Biochemist: What are the target and the starting design?

The target, a DUF3310 domain-containing protein from Mycolicibacter: MSADMVNHPPHYGSHPSGIECIEITELCSFTLGNAIKYIWRAWDKGNLDEDLDKARWYLRRTAANGCASAPPFKAQQLLITAVTSDGNGRRAGLLSLIRIGRPLAASDLITDMIGNDR

The starting binder, a 71-residue miniprotein: MLSEEELEEIFDEIVENSDNAEEAFENVLEYAKENLSKNQGWILVALFYAEFKDEIDVSDLISRFEDAYDQ

Backbone model:
């Protein structure tokens, strides 16, 4: 197996934009980065409710811990591109709220997503 | 294709030209159905959450959005 397969395994963090999740999350605080990670993968692995629940926890933690609620500018630019090209509207909506610095709104939207027929 | 930033600008204009939150949501739905894919419309619904979640009960908006596209 080539070094590229170890460092960039197939389907790890894949997105229609071609952006890898780590390119965004490595720029973010620990809690916001984890929230993005769980939203990013939630529809890909058959564990949607669990991943959304984890993302919601990290979003609420981000709002509570005094870290900046919005991602840094470079991560925001990557998120604009990812959201614009996302074929999954629910994921795009959540990522858009993260980009604009509204983690509590994103956590509230997740709550209503889990309670509805997704 | 409209960028996420362009969708934000559209959302802000709709809210500015609406008299209240309910009218704003109806205008968001109308715009999305006429001009956007369902996936792009989700971005407007998410922005509506951010703007109005502390002013009105937003818990039924997902169902209303999905029903509008199922017509």
């Amino acid at each position: 197996m080539s070094a590229d397969m170890v460092n960039h395994p197939p389907h790890y963090g894949s997105h229609p934009s071609g952006i890898e999740c780590i390119e965004i999350t490595e720029l973010c605080s620990f809690t916001l980065g984890n929230a993005i990670k769980y939203i990013w993968r939630a529809w890909d692995k058959g564990n949607l409710d669990e991943d959304l629940d984890k993302a919601r926890w990290y979003l609420r933690r981000t709002a509570a811990n005094g870290c900046a609620s919005a991602p840094p500018f470079k991560a925001q630019q990557l998120l604009i591109t990812a959201v614009t090209s996302d074929g999954n509207g629910r994921r795009a909506g959540l990522l858009s709220l993260i980009r604009i610095g509204r983690p509590l709104a994103a956590s509230d939207l997740i709550t209503d997503m889990i309670g509805n027929d997704r | 294709m409209l960028s996420e930033e362009e969708l934000e600008e559209i959302f802000d204009e709709i809210v500015e030209n609406s008299d209240n939150a309910e009218e704003a949501f109806e205008n968001v739905l109308e715009y999305a159905k006429e001009n956007l894919s369902k996936n792009q419309g989700w971005i407007l619904v998410a922005l509506f959450y951010a703007e109005f979640k502390d002013e009105i009960d937003v818990s039924d908006l997902i169902s209303r959005f999905e029903d509008a596209y199922d017509q």

Structural biologist: Every structure and binding effect here is computed and would need testing by experiment. The binder lies against a mostly helical site. Its helix 1 meets target I80, V83, T84, S96 and R99. Helix 3 runs from the target's G87–G89 turn past L97 to D112, and helix 4 adds I62 against target L109, D112 and M113.

Biochemist: Binder E8 forms a salt bridge with target R99, and binder Y49 rests on D108, L109 and D112, hydrogen bonding to D112. Does E8Q/Y49F increase binding, decrease it or leave it unchanged?

Structural biologist: Predicted binding decreases sharply, and no reliable pose emerges. Losing a charge and a hydroxyl could cost both polar links, though their effects can't be separated.

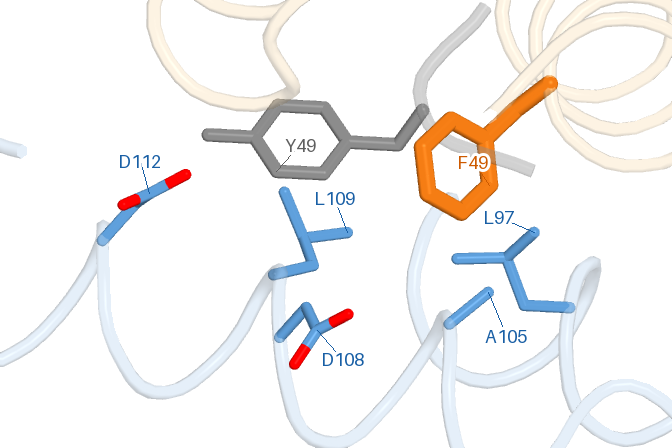
Y49F near target D108, L109 and D112, with the old side chain gray, the new one orange and target residues blue. Each close-up shows one of several predicted models, with close polar atoms joined by dashes; the text goes by what most predictions agree on, which may be fewer bonds.

Biochemist: Binder K53 lies against target A105 and pairs with D108, while binder E66 pairs with R90. Does K53Q/E66A enhance affinity over the baseline?

Structural biologist: No, predicted affinity is greatly diminished, with no dependable placement. Neither replacement can form a salt bridge, which may be why.

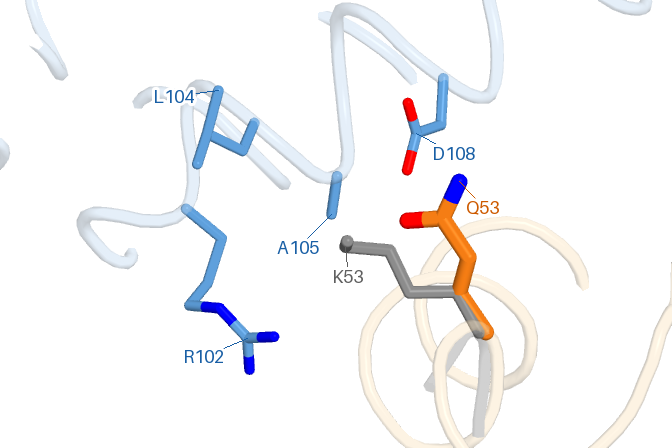
K53Q laid onto the earlier pose, near target A105 and D108.

Biochemist: Binder I43 sits on target V83 and A92, and binder A46 on G93 and L97. What happens with I43A/A46I?

Structural biologist: Modelled binding deteriorates badly, and the pose is uncertain. Alanine could leave a cavity, while isoleucine could crowd the target helix at G93.

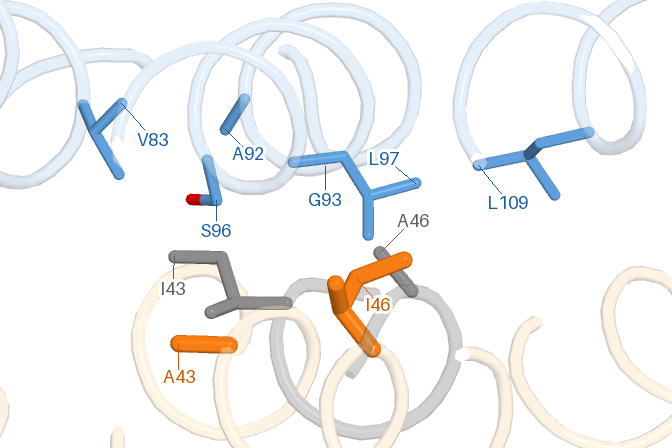
I43A/A46I near target V83, A92, G93 and L97.

Biochemist: Binder W42 covers target G89 and R90, and E8 pairs with R99. How would you classify the effect of E8Y/W42Y?

Structural biologist: As a large predicted decrease, without a trustworthy pose. Tyrosine lacks both glutamate's charge and tryptophan's breadth, and either might matter.

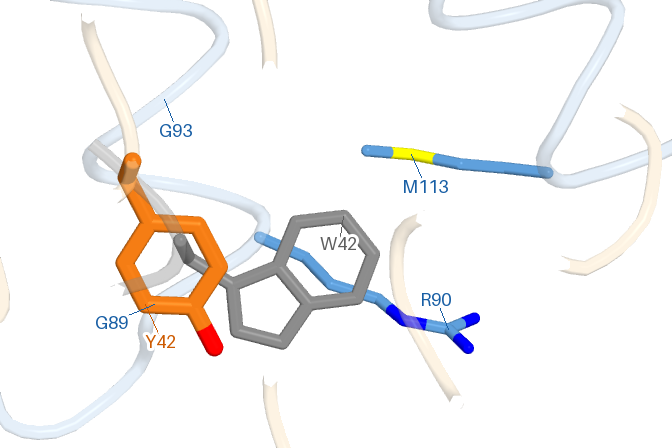
W42Y near target G89, R90 and M113.

Biochemist: Binder F11 has no consistent target contact, and K53 meets A105 and D108. Is affinity enhanced by F11K/K53R?

Structural biologist: No, it is predicted to be much diminished. R53 keeps A105 and the D108 salt bridge, and K11 has no regular partner. Binder N39 and Y49 gain hydrogen bonds to the target backbone, but N39 loses G87, E4 its bond to T84, and E5 its hold on I80. Perhaps replacing a hydrophobic residue with lysine unsettles helix 1.

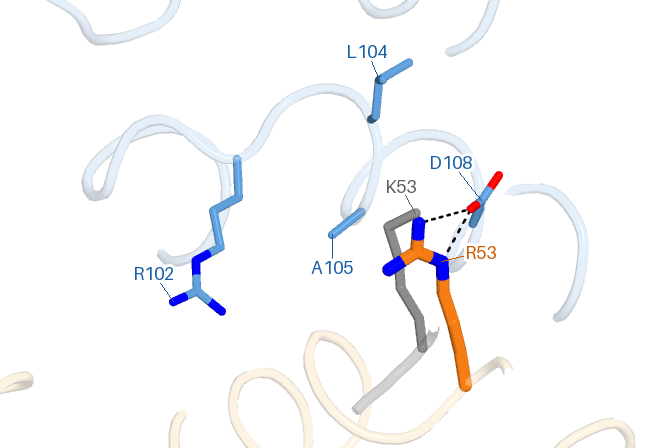
K53R near target A105 and D108.

Biochemist: What becomes of binding with E8W/Y49F, at the binder residues that bond to target R99 and D112?

Structural biologist: It is expected to deteriorate severely, and the binder finds no convincing position. A large aromatic at 8 evidently doesn't make up for removing those polar groups.

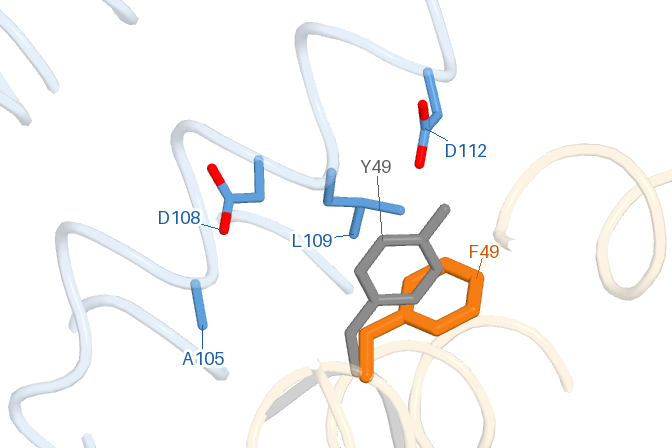
Y49F laid onto the earlier pose, near target D108, L109 and D112.

Biochemist: Binder A50 touches target R102 and hydrogen bonds to it through the backbone, while E8 reaches R99. Is binding increased, decreased or unchanged by E8D/A50E?

Structural biologist: Heavily decreased in the prediction, with the pose unresolved. Aspartate may be too short for R99, and glutamate may fit poorly beside target L97 and A105.

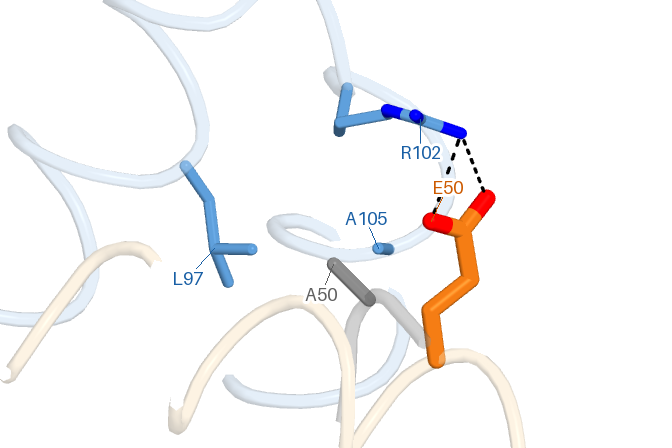
A50E near target L97, R102 and A105.

Biochemist: Binder N39 hydrogen bonds to the backbone of target G87 and G89, and W42 covers G89 and R90. Does N39S/W42N raise affinity?

Structural biologist: No, computed affinity falls a long way, and no arrangement is credible. Both side chains shrink, plausibly leaving that turn uncovered.

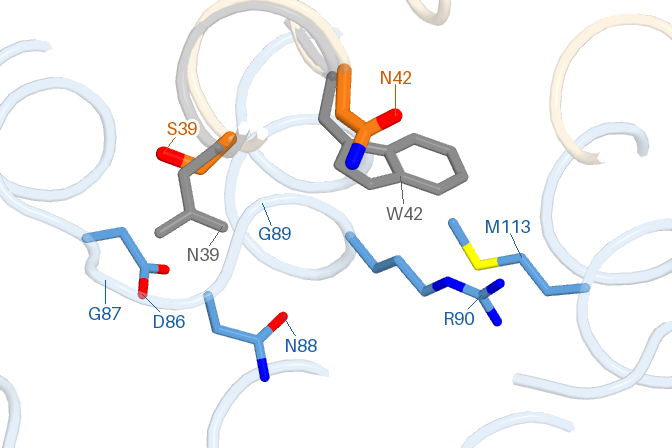
N39S/W42N laid onto the earlier pose, near target G87, G89 and R90.

Biochemist: Binder E4 lies along target V83, hydrogen bonds to S96, pairs with R99 and bonds to T84 through the backbone. A50 meets R102. What happens with E4D/A50G?

Structural biologist: Predicted binding deteriorates greatly, leaving no reliable pose. Aspartate may hold its charge too near a partly hydrophobic surface, though the glycine could also contribute.

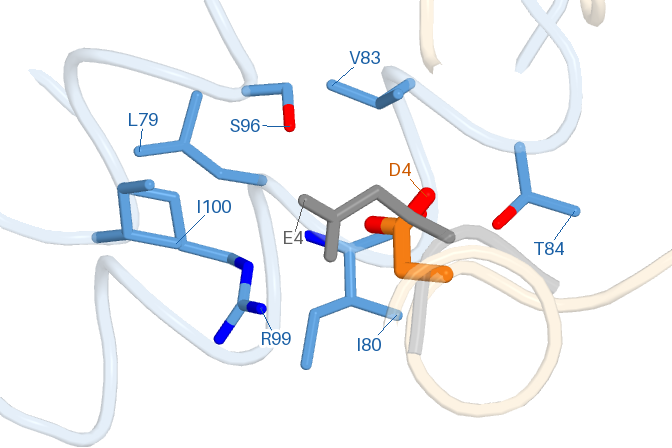
E4D laid onto the earlier pose, near target V83, T84, S96 and R99.

Biochemist: Binder E5 rests on target I80, and binder V58 only grazes D112. Which way does E5Y/V58L move binding?

Structural biologist: Predicted binding decreases. Y5 still rests on I80 and L58 still grazes D112, so the contacts don't explain it.

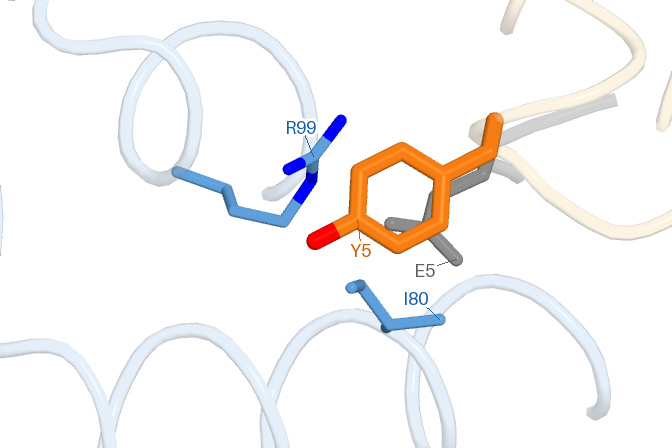
E5Y near target I80 and R99.

Biochemist: With E8 paired to target R99 and A50 against R102, does E8Q/A50N give higher affinity?

Structural biologist: No, modelled affinity is diminished. Q8 loses the salt bridge and just brushes I100. N50 touches L97, R102 and A105 but lacks the backbone hydrogen bond. The extra packing apparently doesn't repay the lost polar links.

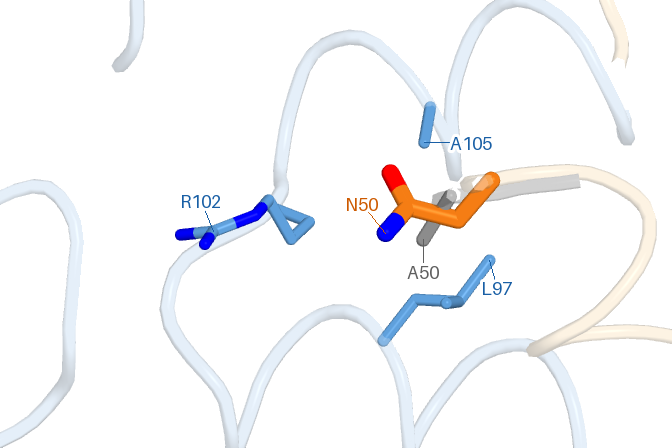
A50N near target L97, R102 and A105.

Biochemist: Binder S59 skims target D112 and N116, and E5 touches I80. How does binding respond to E5D/S59L?

Structural biologist: It is predicted to deteriorate steeply, with no settled pose. Aspartate is less suited to a helix, and leucine would face polar neighbours, but such light contacts give no firm explanation.

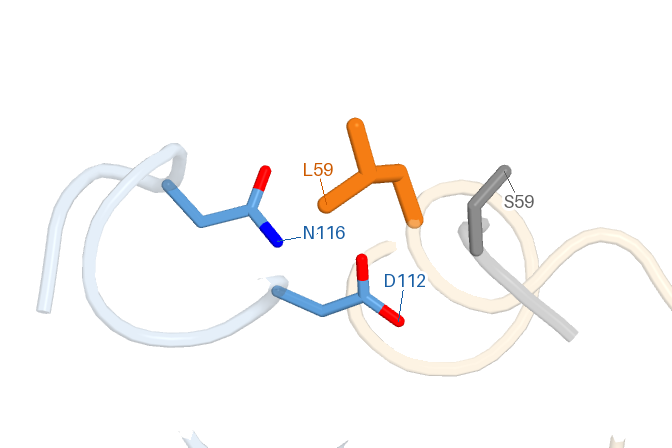
S59L laid onto the earlier pose, near target D112 and N116.

Biochemist: Binder E4 engages target V83, T84, S96 and R99, and A50 engages R102. How do you classify E4A/A50G?

Structural biologist: Predicted binding increases, and this becomes the baseline. A4 gives up S96 and R99 but sits against I80 and V83, keeping the backbone bond to T84. G50 keeps its backbone bond to R102, and binder E51 gains a salt bridge there. E4D/A50G carried the same glycine, so alanine is clearly favored over aspartate at 4, probably because I80 and V83 suit a nonpolar neighbour.

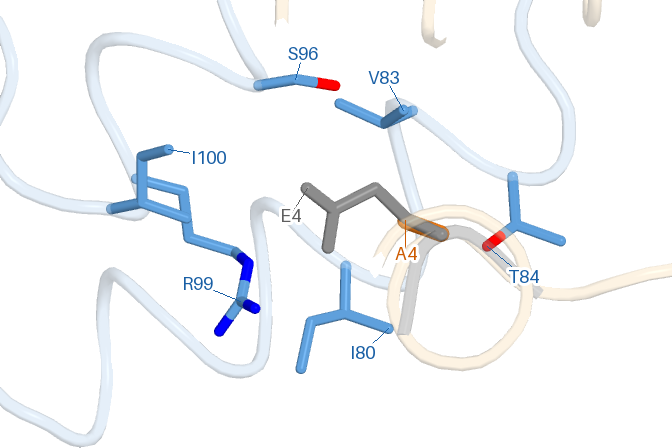
E4A near target I80, V83, T84, S96 and R99.

Biochemist: In this baseline, binder N39 bonds to the backbone of target G87 and G89, and K53 lies on L104, A105 and D108, pairing with D108. Does N39D/K53R enhance affinity?

Structural biologist: Yes, predicted affinity is enhanced, and both substitutions are carried forward. D39 keeps G89 but not G87, R53 keeps the lysine's contacts, and binder E51 loses R102. Aspartate may suit the backbone NH groups where a target helix begins, but neither substitution can be credited alone. The earlier F11K/K53R loss may have owed more to F11K.

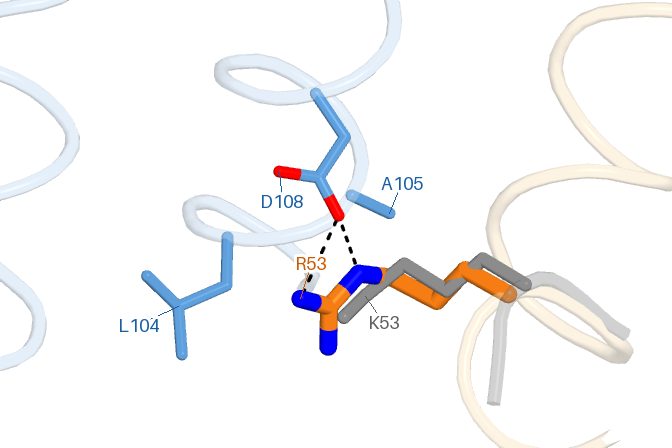
K53R near target L104, A105 and D108.

Biochemist: Binder G50 now only brushes target L97, R102 and A105, while R53 pairs with D108. What happens with G50T/R53H?

Structural biologist: Modelled binding deteriorates a great deal. T50 touches R102 and bonds to it through the backbone, binder Y49 gains A105, and E66 pairs with R90. But H53 has no lasting contact. Shorter and mostly neutral, histidine probably can't serve D108 as arginine does.

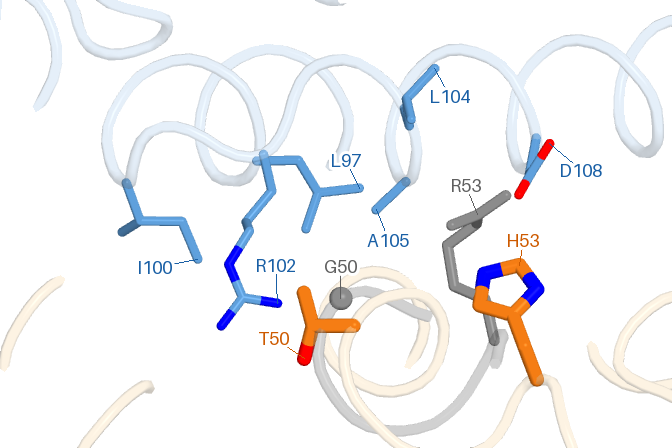
G50T/R53H near target R102, L104, A105 and D108.

Biochemist: Binder M1 touches target T84, and W42 now spans G89, R90 and M113. Does M1Y/W42Y increase binding, decrease it or leave it alone?

Structural biologist: The prediction is a large decrease. Y1 loses T84. Y42 stays on G89 and R90, adding a hydrogen bond to R90, and binder E66 pairs with R90 too, but Y42 misses M113. The lost packing seems to outweigh the new polar bonds.

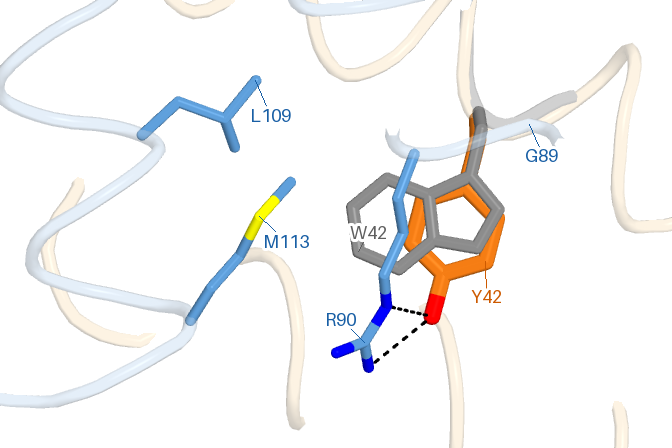
W42Y near target G89, R90 and M113.

Biochemist: Binder S3 hardly reaches target T84, and A4 sits on I80 and V83 with a backbone bond to T84. Does S3T/A4L bring greater affinity?

Structural biologist: Yes, computed affinity is enhanced, making this the baseline. T3 settles against T84, L4 keeps the alanine's contacts and adds S96, and binder E66 now touches R118. Extra nonpolar bulk probably fills the patch better, though either substitution could be responsible.

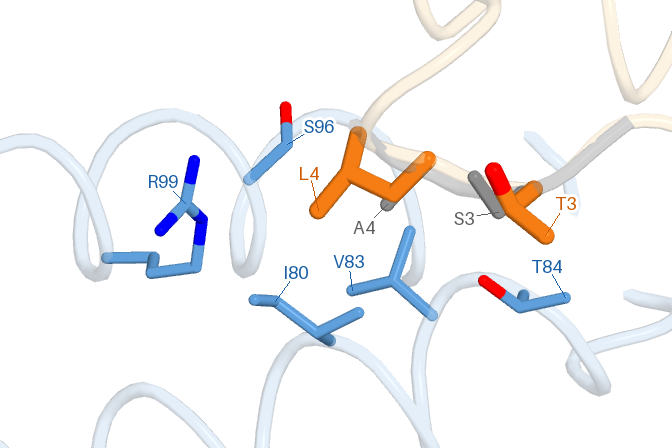
S3T/A4L near target I80, V83, T84 and S96.

Biochemist: Binder D39 touches target G89 and bonds to its backbone, and binder D67 pairs with R118. What does D39E/D67E do to binding?

Structural biologist: Predicted binding stays about level, so the baseline stands. E39 keeps G89 and adds G87, while E67 loses R118. Binder M1 also leaves T84, and E66 leaves R118. Gains and losses may cancel.

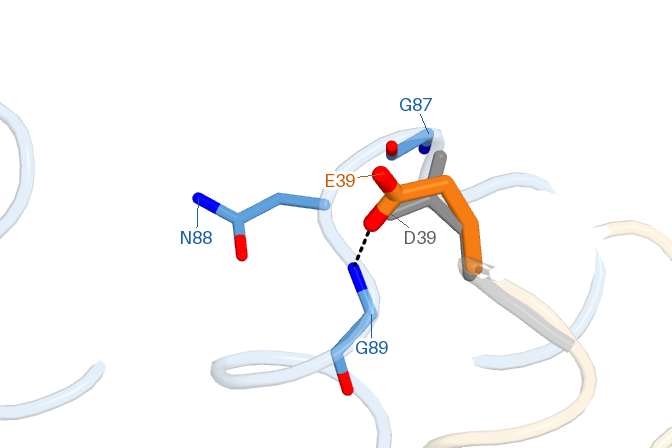
D39E near target G87, N88 and G89.

Biochemist: Which design is best overall?

Structural biologist: The one carrying S3T/E4L/N39D/A50G/K53R. It is predicted to bind far better than the start, with a confidently modelled interface.

Its sequence: MLTLEELEEIFDEIVENSDNAEEAFENVLEYAKENLSKDQGWILVALFYGEFRDEIDVSDLISRFEDAYDQ

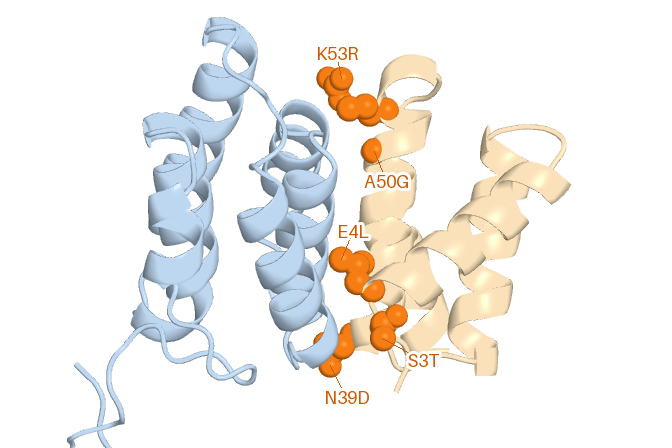
The final complex, with the target pale blue, the binder pale orange and side chains that differ from the start as orange spheres.

Biochemist: So what does this target want from a binder?

Structural biologist: The predictions favor nonpolar packing flanked by matched charges. Binder position 4 does best with leucine against target I80, V83 and S96, alongside T3 on T84. Helix 3 carries much of the interface: broad W42 over G89, R90 and M113, hydrophobic I43 on V83 and A92, small A46 facing G93, and Y49 with its hydroxyl on D112. Binder I62 covers L109 and M113.

Around these, they favor glutamate at 8 for target R99, a long positive side chain at 53 for D108, an acid at 39 by the G89 backbone, and a very small residue at 50. Binder D67 and D70 also pair with R118.

They disfavor aspartate at 4, replacing E8 or K53 with neutral residues, shrinking W42, removing Y49's hydroxyl and swapping the sizes at 43 and 46. Since every variant changes two residues, these are stronger warnings about the pairs than about any single substitution.